Designing a nanobody against a fish fibronectin type-III domain

A histidine sits in a loop between two acidic residues, at one end of a stretch of beta sheet rich in threonine. This is the binding site on our target, a fibronectin type-III domain-containing protein from the mudskipper Periophthalmus magnuspinnatus.

Target sequence: MIHNLTVTGVSTSSMNLSWTKPAGHSSFYTVHWTDGHEPMTETVTETFTGITNLTAGVEYNITVTAVAGDHETKGGGESIAQYTSKYNMQ

Starting nanobody (VHH) sequence: DVQLVESGGGLVQPGGSLRLSCAYSGSISGIRLLDWYRQAPGKERELVAGIIIIRRTGADSTNYADSVKGRFTISRDSAKNTVYLQMNSLKPEDTAVYYCNAKRLVRIDFYNYWGQGTQVTVSS

Co-folded model of the target and the binder:
């Protein structure tokens, strides 16, 4: 499984994520996020990514799962919850 | 659904070369992985080489089994919807049925699609 899944940046519509790769060889990661409505998934090969087109002031649940070099074996996913920034009254 | 058709297998001497082709068609939007696997008699299927399509950057990322690095090259031609495996310096231990595989992301789920396989035999 991956380690230290962290939100490294937040805006009203986006979040930046980083994590540490698991022991062994990972080929890619799947990143899943949802606010409870329309969940999204994407593949990345780096240990960081940005997710975009998010709704402001909403809590997102984010899960990152490593996929081994065989492209079939999945590590356990790690999850975090994070709110996007609110649109302020400026 | 995704359809995959392999071709290019055959009998070859040790040290020889073959190029496998896999034509993919159908509902190909959302394909994120295009892989070659192989299965030798009495052994489990193993990944040989793969292409990971990274939508955000537009780049392909490739990876190879240690046993084929430096000898095999995976590539694709998006205009022809075809993925290739160039196999050089073939050895008897490369003898196997080679399968093309696609993993397609639909909403949040990955679906696997397999070709029929093509036999590669390396014999002296």
């Amino acid at each position: 499984m991956i380690h230290n899944l962290t939100v490294t940046g937040v805006s009203t519509s986006s979040m930046n994520l980083s994590w540490t790769k698991p022991a062994g060889h990972s080929s890619f990661y799947t990143v899943h996020w949802t606010d409870g409505h329309e969940p999204m998934t994407e593949t990345v090969t780096e240990t960081f990514t940005g997710i975009t087109n998010l709704t402001a002031g909403v809590e997102y649940n984010i899960t990152v799962t490593a996929v081994a070099g065989d492209h079939e074996t999945k590590g356990g996913g790690e999850s975090i919850a994070q709110y996007t920034s609110k649109y302020n009254m400026q | 659904d995704v359809q995959l058709v392999e071709s290019g297998g055959g009998l070859v001497q040790p040290g020889g070369s073959l190029r496998l082709s896999c034509a993919y068609s159908g509902s190909i939007s959302g394909i994120r992985l295009l892989d070659w696997y192989r299965q030798a008699p009495g052994k489990e299927r193993e990944l040989v080489a793969g292409i990971i399509i990274i939508r955000r950057t537009g780049a392909d990322s490739t990876n190879y089994a240690d046993s084929v690095k430096g000898r095999f090259t995976i590539s694709r031609d998006s205009a022809k919807n075809t993925v290739y495996l160039q196999m050089n310096s073939l050895k008897p231990e490369d003898t196997a049925v080679y399968y093309c595989n696609a993993k397609r992301l639909v909403r949040i789920d990955f679906y696997n699609y397999w070709g029929q396989g093509t036999q590669v035999t390396v014999s002296s």

Every structure and binding outcome here is computed, and none is measured. Residues are numbered sequentially along each chain, not by an antibody scheme.

That histidine is the target's His71. In the starting design it is surrounded by the binder's Leu33, Asp35, Leu47, Ile52, Asn63 and Lys103, while the CDR3 loop reaches across the neighbouring strands. Each trial makes substitutions in the binder, starting from the best design so far.

Trial 1. Arg32→Phe, Ile52→Leu and Leu105→Glu change all three CDRs. Arg32 forms a salt bridge with target Glu42 and touches Thr43, Ile52 rests against target Phe28, Thr45 and His71, and Leu105 meets target Thr41. Against the starting design, the variant is predicted to bind more weakly. Glu105 adds hydrogen bonds to target His32 and Thr41, and Phe32 reaches target Phe28, but the salt bridge is gone and Leu52 keeps only Phe28. The losses probably outweigh the gains.

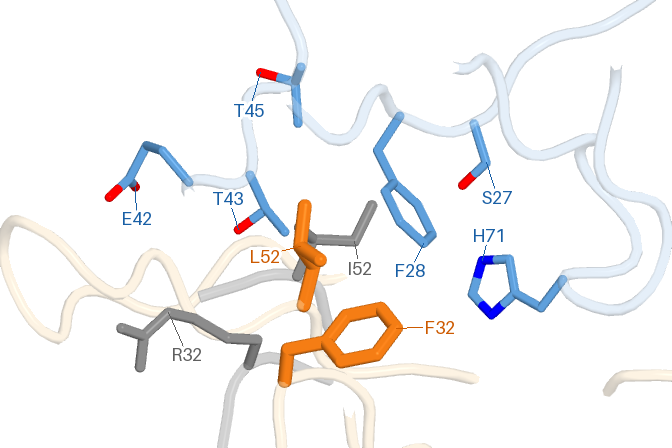
Ile52→Leu and Arg32→Phe near target Phe28, Glu42 and His71, with old side chains gray, new ones orange and target residues blue. In every panel, a dashed line is a polar contact in that particular model; some don't hold up in repeat predictions, and the text doesn't count them.

Trial 2. Arg55→Tyr and Arg56→Gly replace two CDR2 arginines. Both graze target Glu42, and Arg56 also brushes target Thr49 and Gly50. The model suggests higher affinity, and both substitutions are carried forward. Tyr55 lies against target Trp33, Glu42, Val44 and Ile51, and its backbone hydrogen-bonds to that of Thr43. Gly56 makes no lasting contact, while binder Lys103 gains a salt bridge to target Glu72. An aromatic ring plausibly suits this partly hydrophobic patch, though the glycine may also contribute.

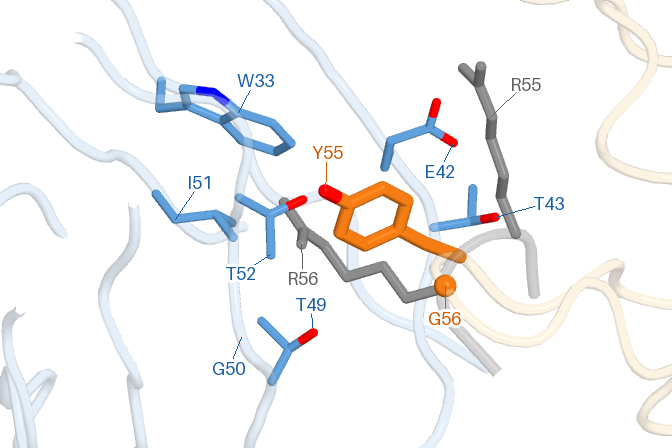
Arg55→Tyr and Arg56→Gly near target Trp33, Glu42 and Ile51, with the old binder laid onto the new pose.

Trial 3. Tyr55→Lys replaces that ring, and Arg107→Leu changes a CDR3 residue that only skims target Pro39 and Thr41. What the pair produces is weaker predicted binding. Lys55 retains contact with target Glu42 alone and loses the backbone hydrogen bond, while Leu107 hardly reaches Thr41. A positive charge seems a poor exchange for the ring's broad surface, even beside a glutamate.

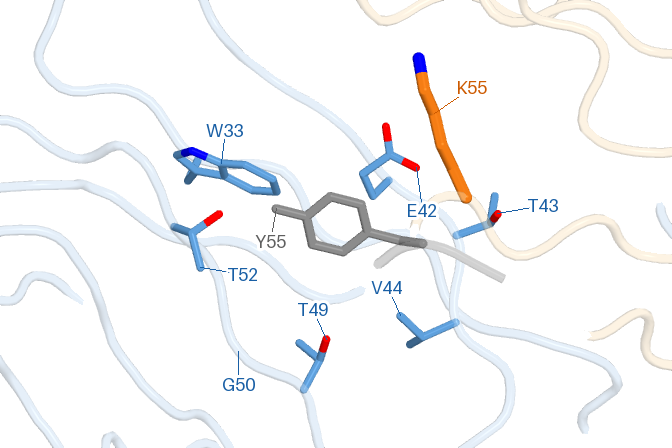
Tyr55→Lys near target Trp33, Glu42 and Val44.

Trial 4. Gly50→Leu adds a side chain in CDR2, where the binder's glycine just brushes target His71. The computed verdict is a large loss, with no reliable binding pose. The histidine is already closely surrounded, so there is probably no room for a leucine.

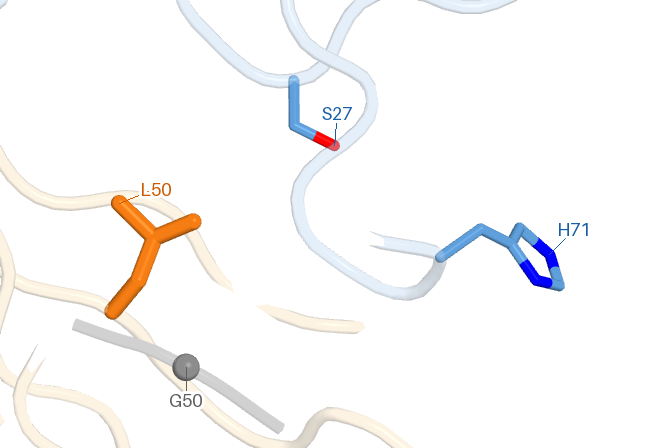
Gly50→Leu beside target Ser27 and His71.

Trial 5. Leu33→Ser, Asp35→Phe and Ile52→Tyr alter three residues that touch target His71. Asp35 hydrogen-bonds to it, Leu33 and Ile52 also meet target Phe28, and Ile52 reaches Thr45. Modelled with the target, this variant looks like a far weaker binder, and its placement is uncertain. Losing a hydrogen bond, shrinking a hydrophobic side chain and adding two rings could each disrupt the pocket.

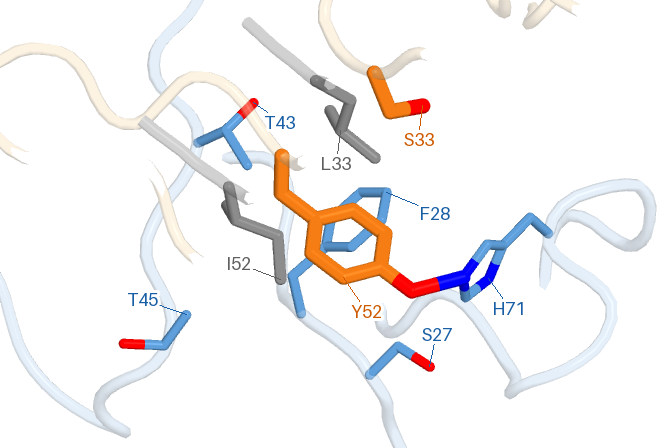
Ile52→Tyr and Leu33→Ser near target Phe28, Thr45 and His71.

Trial 6. Leu33→Phe and Ile53→Leu keep both positions hydrophobic. Leu33 sits against target Phe28 and His71, while Ile53 hydrogen-bonds to target Thr43 through its backbone. The variant is predicted to be much weaker than the best design so far, and no convincing complex emerges. Crowding by the larger ring is a plausible cause, although the two changes are not separated here.

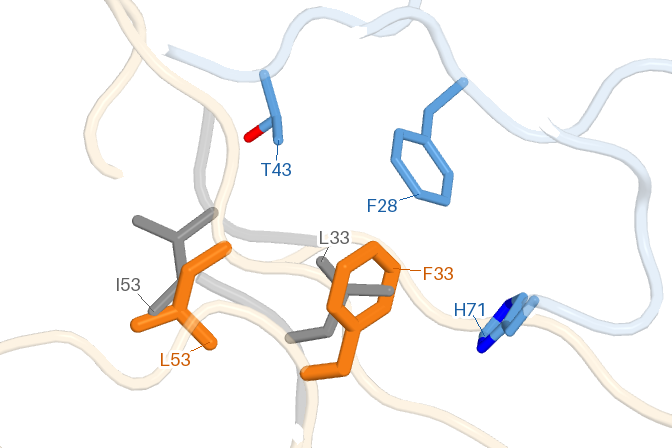
Leu33→Phe and Ile53→Leu near target Phe28, Thr43 and His71.

Trial 7. Arg107→Gly removes the CDR3 side chain that skims target Pro39 and Thr41. Compared with the best design so far, the variant is expected to bind more tightly, and the glycine stays. Its backbone hydrogen-bonds to target Thr41. Binder Asp109 gains a salt bridge to target Lys74, and binder Tyr55 a hydrogen bond to the backbone of target Thr52, though the Lys103 salt bridge is lost. Glycine's small size and flexibility probably let the loop settle closer to the strand.

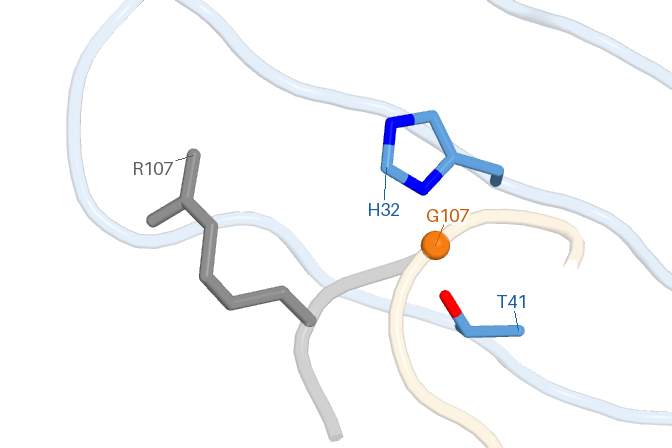
Arg107→Gly near target His32 and Thr41, with the old binder laid onto the new pose.

Trial 8. Tyr55→Trp, Gly107→Ala and Asp109→Asn change the residues that hydrogen-bond to target Thr52 and Thr41 and pair with Lys74, respectively. The model puts affinity far lower than before. Trp55 still covers much of its patch but loses target Val44 and the bond to Thr52. Ala107 only grazes Thr41, and neutral Asn109 has no steady partner. These chemically modest changes each give up a polar interaction, and the costs may add up.

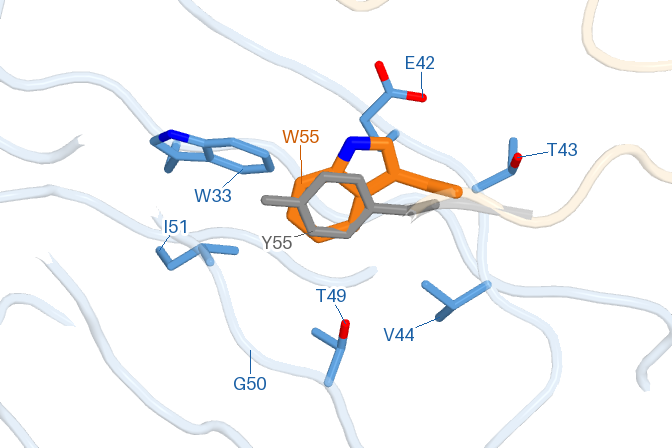
Tyr55→Trp near target Trp33, Glu42 and Ile51.

Trial 9. Ile54→Phe and Leu105→Phe introduce two rings. Ile54 lightly touches target Thr43 and Thr45, and Leu105 leans on target Thr41. The predicted result is much weaker binding, without a dependable pose. The threonine-covered sheet may offer no hollow deep enough for one or both rings.

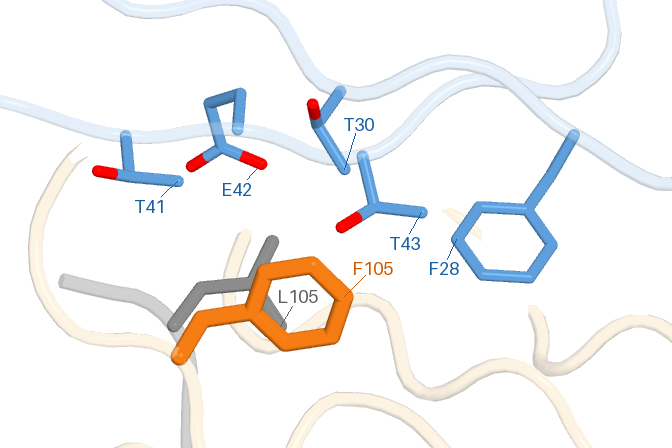
Leu105→Phe near target Thr30, Thr41 and Thr43.

Trial 10. Tyr55→His and Leu105→Gln replace the ring on the target's Trp33 patch and the leucine against target Thr41. The computed verdict is a heavy loss, and the binder cannot be placed with confidence. Both new side chains offer less nonpolar surface, which may be the cause, but there are no trustworthy contacts to confirm it.

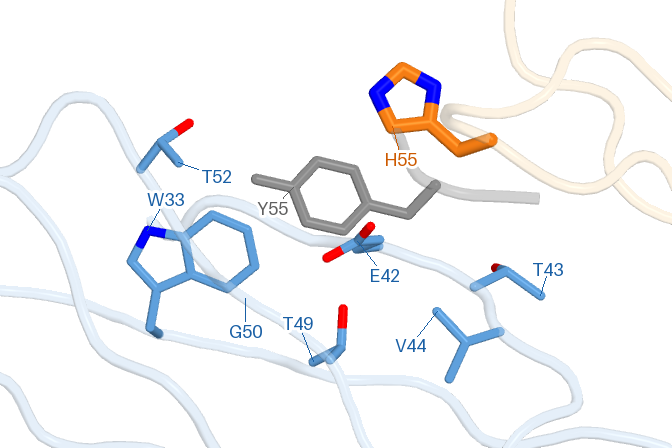
Tyr55→His near target Trp33, Glu42 and Val44.

Trial 11. Leu33→Gln, Gly50→Lys and Ile54→Ser make three positions more polar. Leu33 contacts target Phe28 and His71, binder Gly50 brushes His71, and Ile54 grazes target Thr43 and Thr45. In the modelled complex this appears to be a far weaker binder, with no settled position. Since leucine alone at binder position 50 is so costly, a long, charged lysine there is a likely contributor.

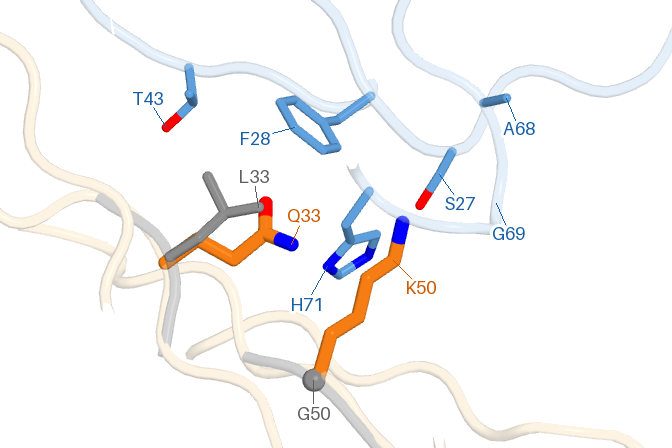
Leu33→Gln and Gly50→Lys near target Phe28, Gly69 and His71, with the variant laid onto the earlier design's pose.

Trial 12. Gly107→Gln puts a polar side chain on the residue whose backbone bonds to target Thr41. The variant is a weaker predicted binder than the best design so far. Gln107 merely skims target Glu38, Pro39 and Thr41. The backbone bond disappears, along with the links from binder Asp109 to target Lys74 and binder Tyr55 to target Thr52. This largely reverses trial 7, supporting the idea that a side chain here holds the loop away.

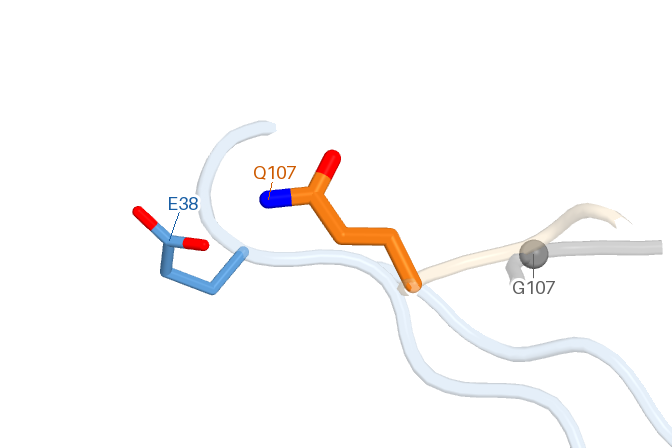
Gly107→Gln near target Glu38, with the old binder laid onto the new pose.

Trial 13. Ile53→Leu, Ile54→Asp and Leu105→Ile change residues facing the target's threonines. Ile53 bonds through its backbone to Thr43, Ile54 grazes Thr43 and Thr45, and Leu105 touches Thr41. Set against the best design so far, the variant is predicted to bind more tightly, and all three are kept. Leu53 preserves the backbone bond. Asp54 meets target Val44 and hydrogen-bonds to Thr45, despite the like charge of nearby Glu46, while Ile105 spans target Thr30 and Thr41. Binder Arg32 gains a bond to the backbone of target Thr41, though binder Tyr37 and Tyr55 lose some contacts. A better fit to the threonines' hydroxyl and methyl groups may explain the gain, and the tolerated Leu53 points to Phe33 as the problem in trial 6.

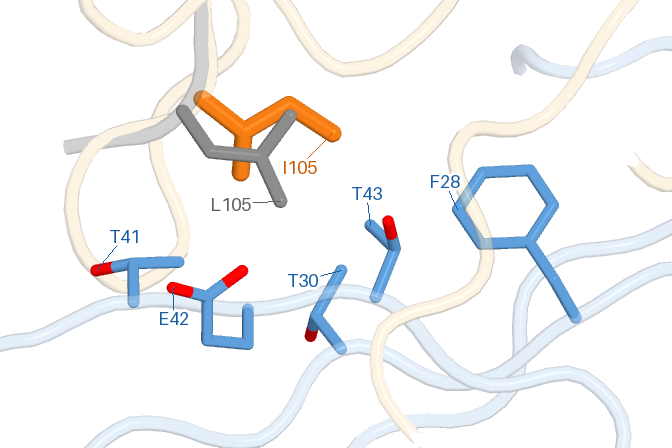
Leu105→Ile near target Thr30, Thr41 and Thr43.

Trial 14. Arg32→Tyr replaces the residue engaging target Thr41, Glu42 and Thr43, and Lys103→Arg changes one that lies against target His71. The model suggests a steep drop in affinity and finds no reliable pose. Tyrosine cannot form the salt bridge to Glu42, and arginine's broader tip may crowd the histidine. Either could be responsible.

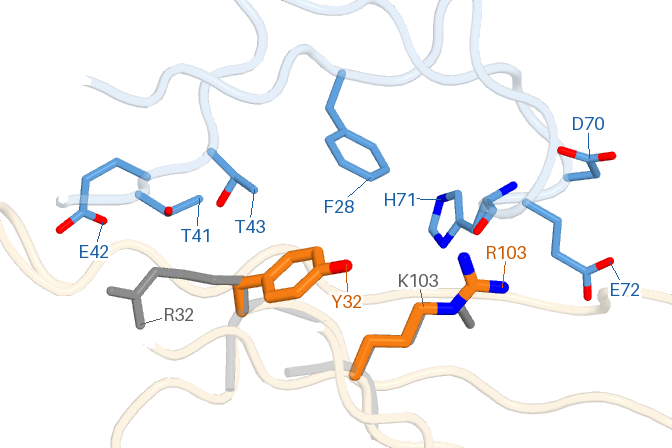
Arg32→Tyr and Lys103→Arg near target Glu42, His71 and Glu72, with the variant laid onto the earlier design's pose.

Trial 15. Arg32→Tyr returns, this time with Ile105→Val and Gly107→Ser. All three old residues contact target Thr41, with Arg32 also pairing with Glu42 and Ile105 reaching Thr30. Together the substitutions yield far weaker predicted binding and an uncertain complex. Besides the missing charge, valine has a shorter reach, and serine may restrict the loop as other side chains at 107 seem to.

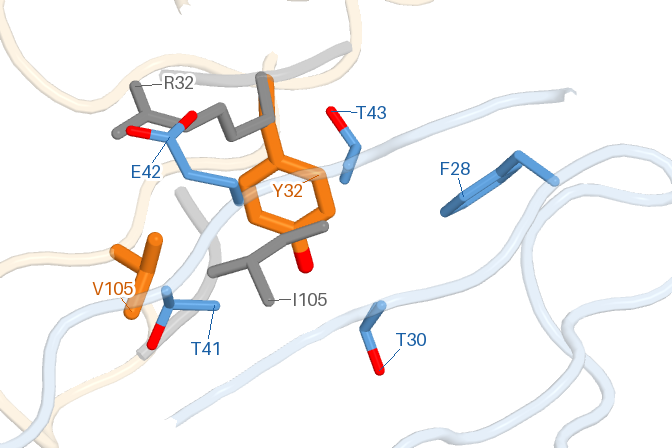
Arg32→Tyr and Ile105→Val near target Thr30, Thr41 and Glu42, with the variant laid onto the earlier design's pose.

Trial 16. Ile52→Phe and Gly107→Phe enlarge the residue nestled among target Phe28, Thr45 and His71 and the one bonded to target Thr41. The prediction is a large loss, with no credible binding arrangement. Both positions lie close to the target, so a rigid ring probably fits poorly at one or both.

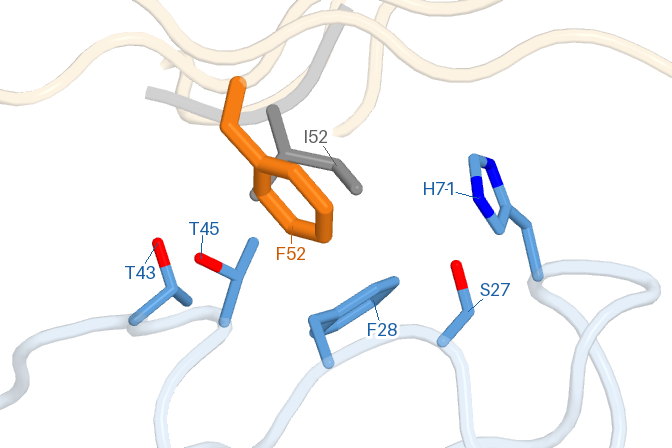
Ile52→Phe near target Phe28, Thr45 and His71.

Trial 17. Arg32→Ser and Phe110→Gln replace the partner of target Glu42 and a CDR3 ring that by now rests on target Phe28, Thr30, Val67 and Lys74. Modelled with the target, the variant seems a much weaker binder and has no well-defined pose. Giving up a salt bridge and a broad hydrophobic contact together is the likely reason.

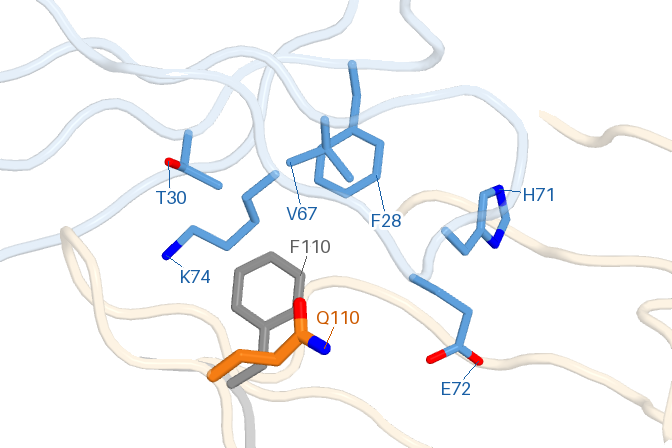
Phe110→Gln near target Phe28, Thr30, Val67 and Lys74.

The best design overall comes from trial 13 and carries Ile53→Leu, Ile54→Asp, Arg55→Tyr, Arg56→Gly, Leu105→Ile and Arg107→Gly. It is predicted to bind far better than the starting nanobody, with a confidently modelled interface.

Final sequence: DVQLVESGGGLVQPGGSLRLSCAYSGSISGIRLLDWYRQAPGKERELVAGIILDYGTGADSTNYADSVKGRFTISRDSAKNTVYLQMNSLKPEDTAVYYCNAKRIVGIDFYNYWGQGTQVTVSS

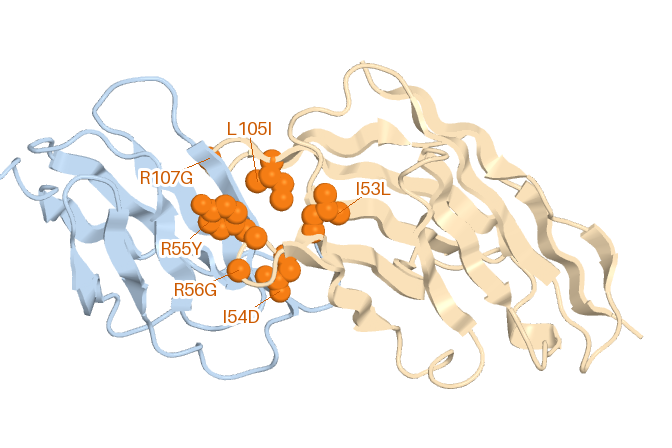
The whole final complex, with the target pale blue, the binder pale orange and side chains that differ from the start as orange spheres.

So what does this target want? Around its His71 and Phe28, the predictions favor the pocket the binder starts with: aliphatic Leu33, Leu47 and Ile52, hydrogen bonding from Asp35 and Asn63, Lys103 alongside, and no side chain at position 50.

Along the target's strand from Thr41 to Thr45, they favor backbone hydrogen bonds from binder positions 53, 55 and 107, with glycine at 107. Binder Arg32 supplies a positive charge for target Glu42, Asp54 a short polar partner for target Thr45, and Ile105 a branched hydrophobic contact for target Thr30 and Thr41. Aromatic rings suit two places, with binder Tyr55 beside target Trp33 and Val44, and binder Phe110 over target Phe28 and Val67.

The predictions argue against adding bulk around the histidine, putting any side chain at binder position 107, removing the charge at 32, or replacing the rings at 55 and 110 with more polar residues. Only the glycine preferences at 50 and 107 rest on single substitutions, so the rest is inferred from contacts and combined changes.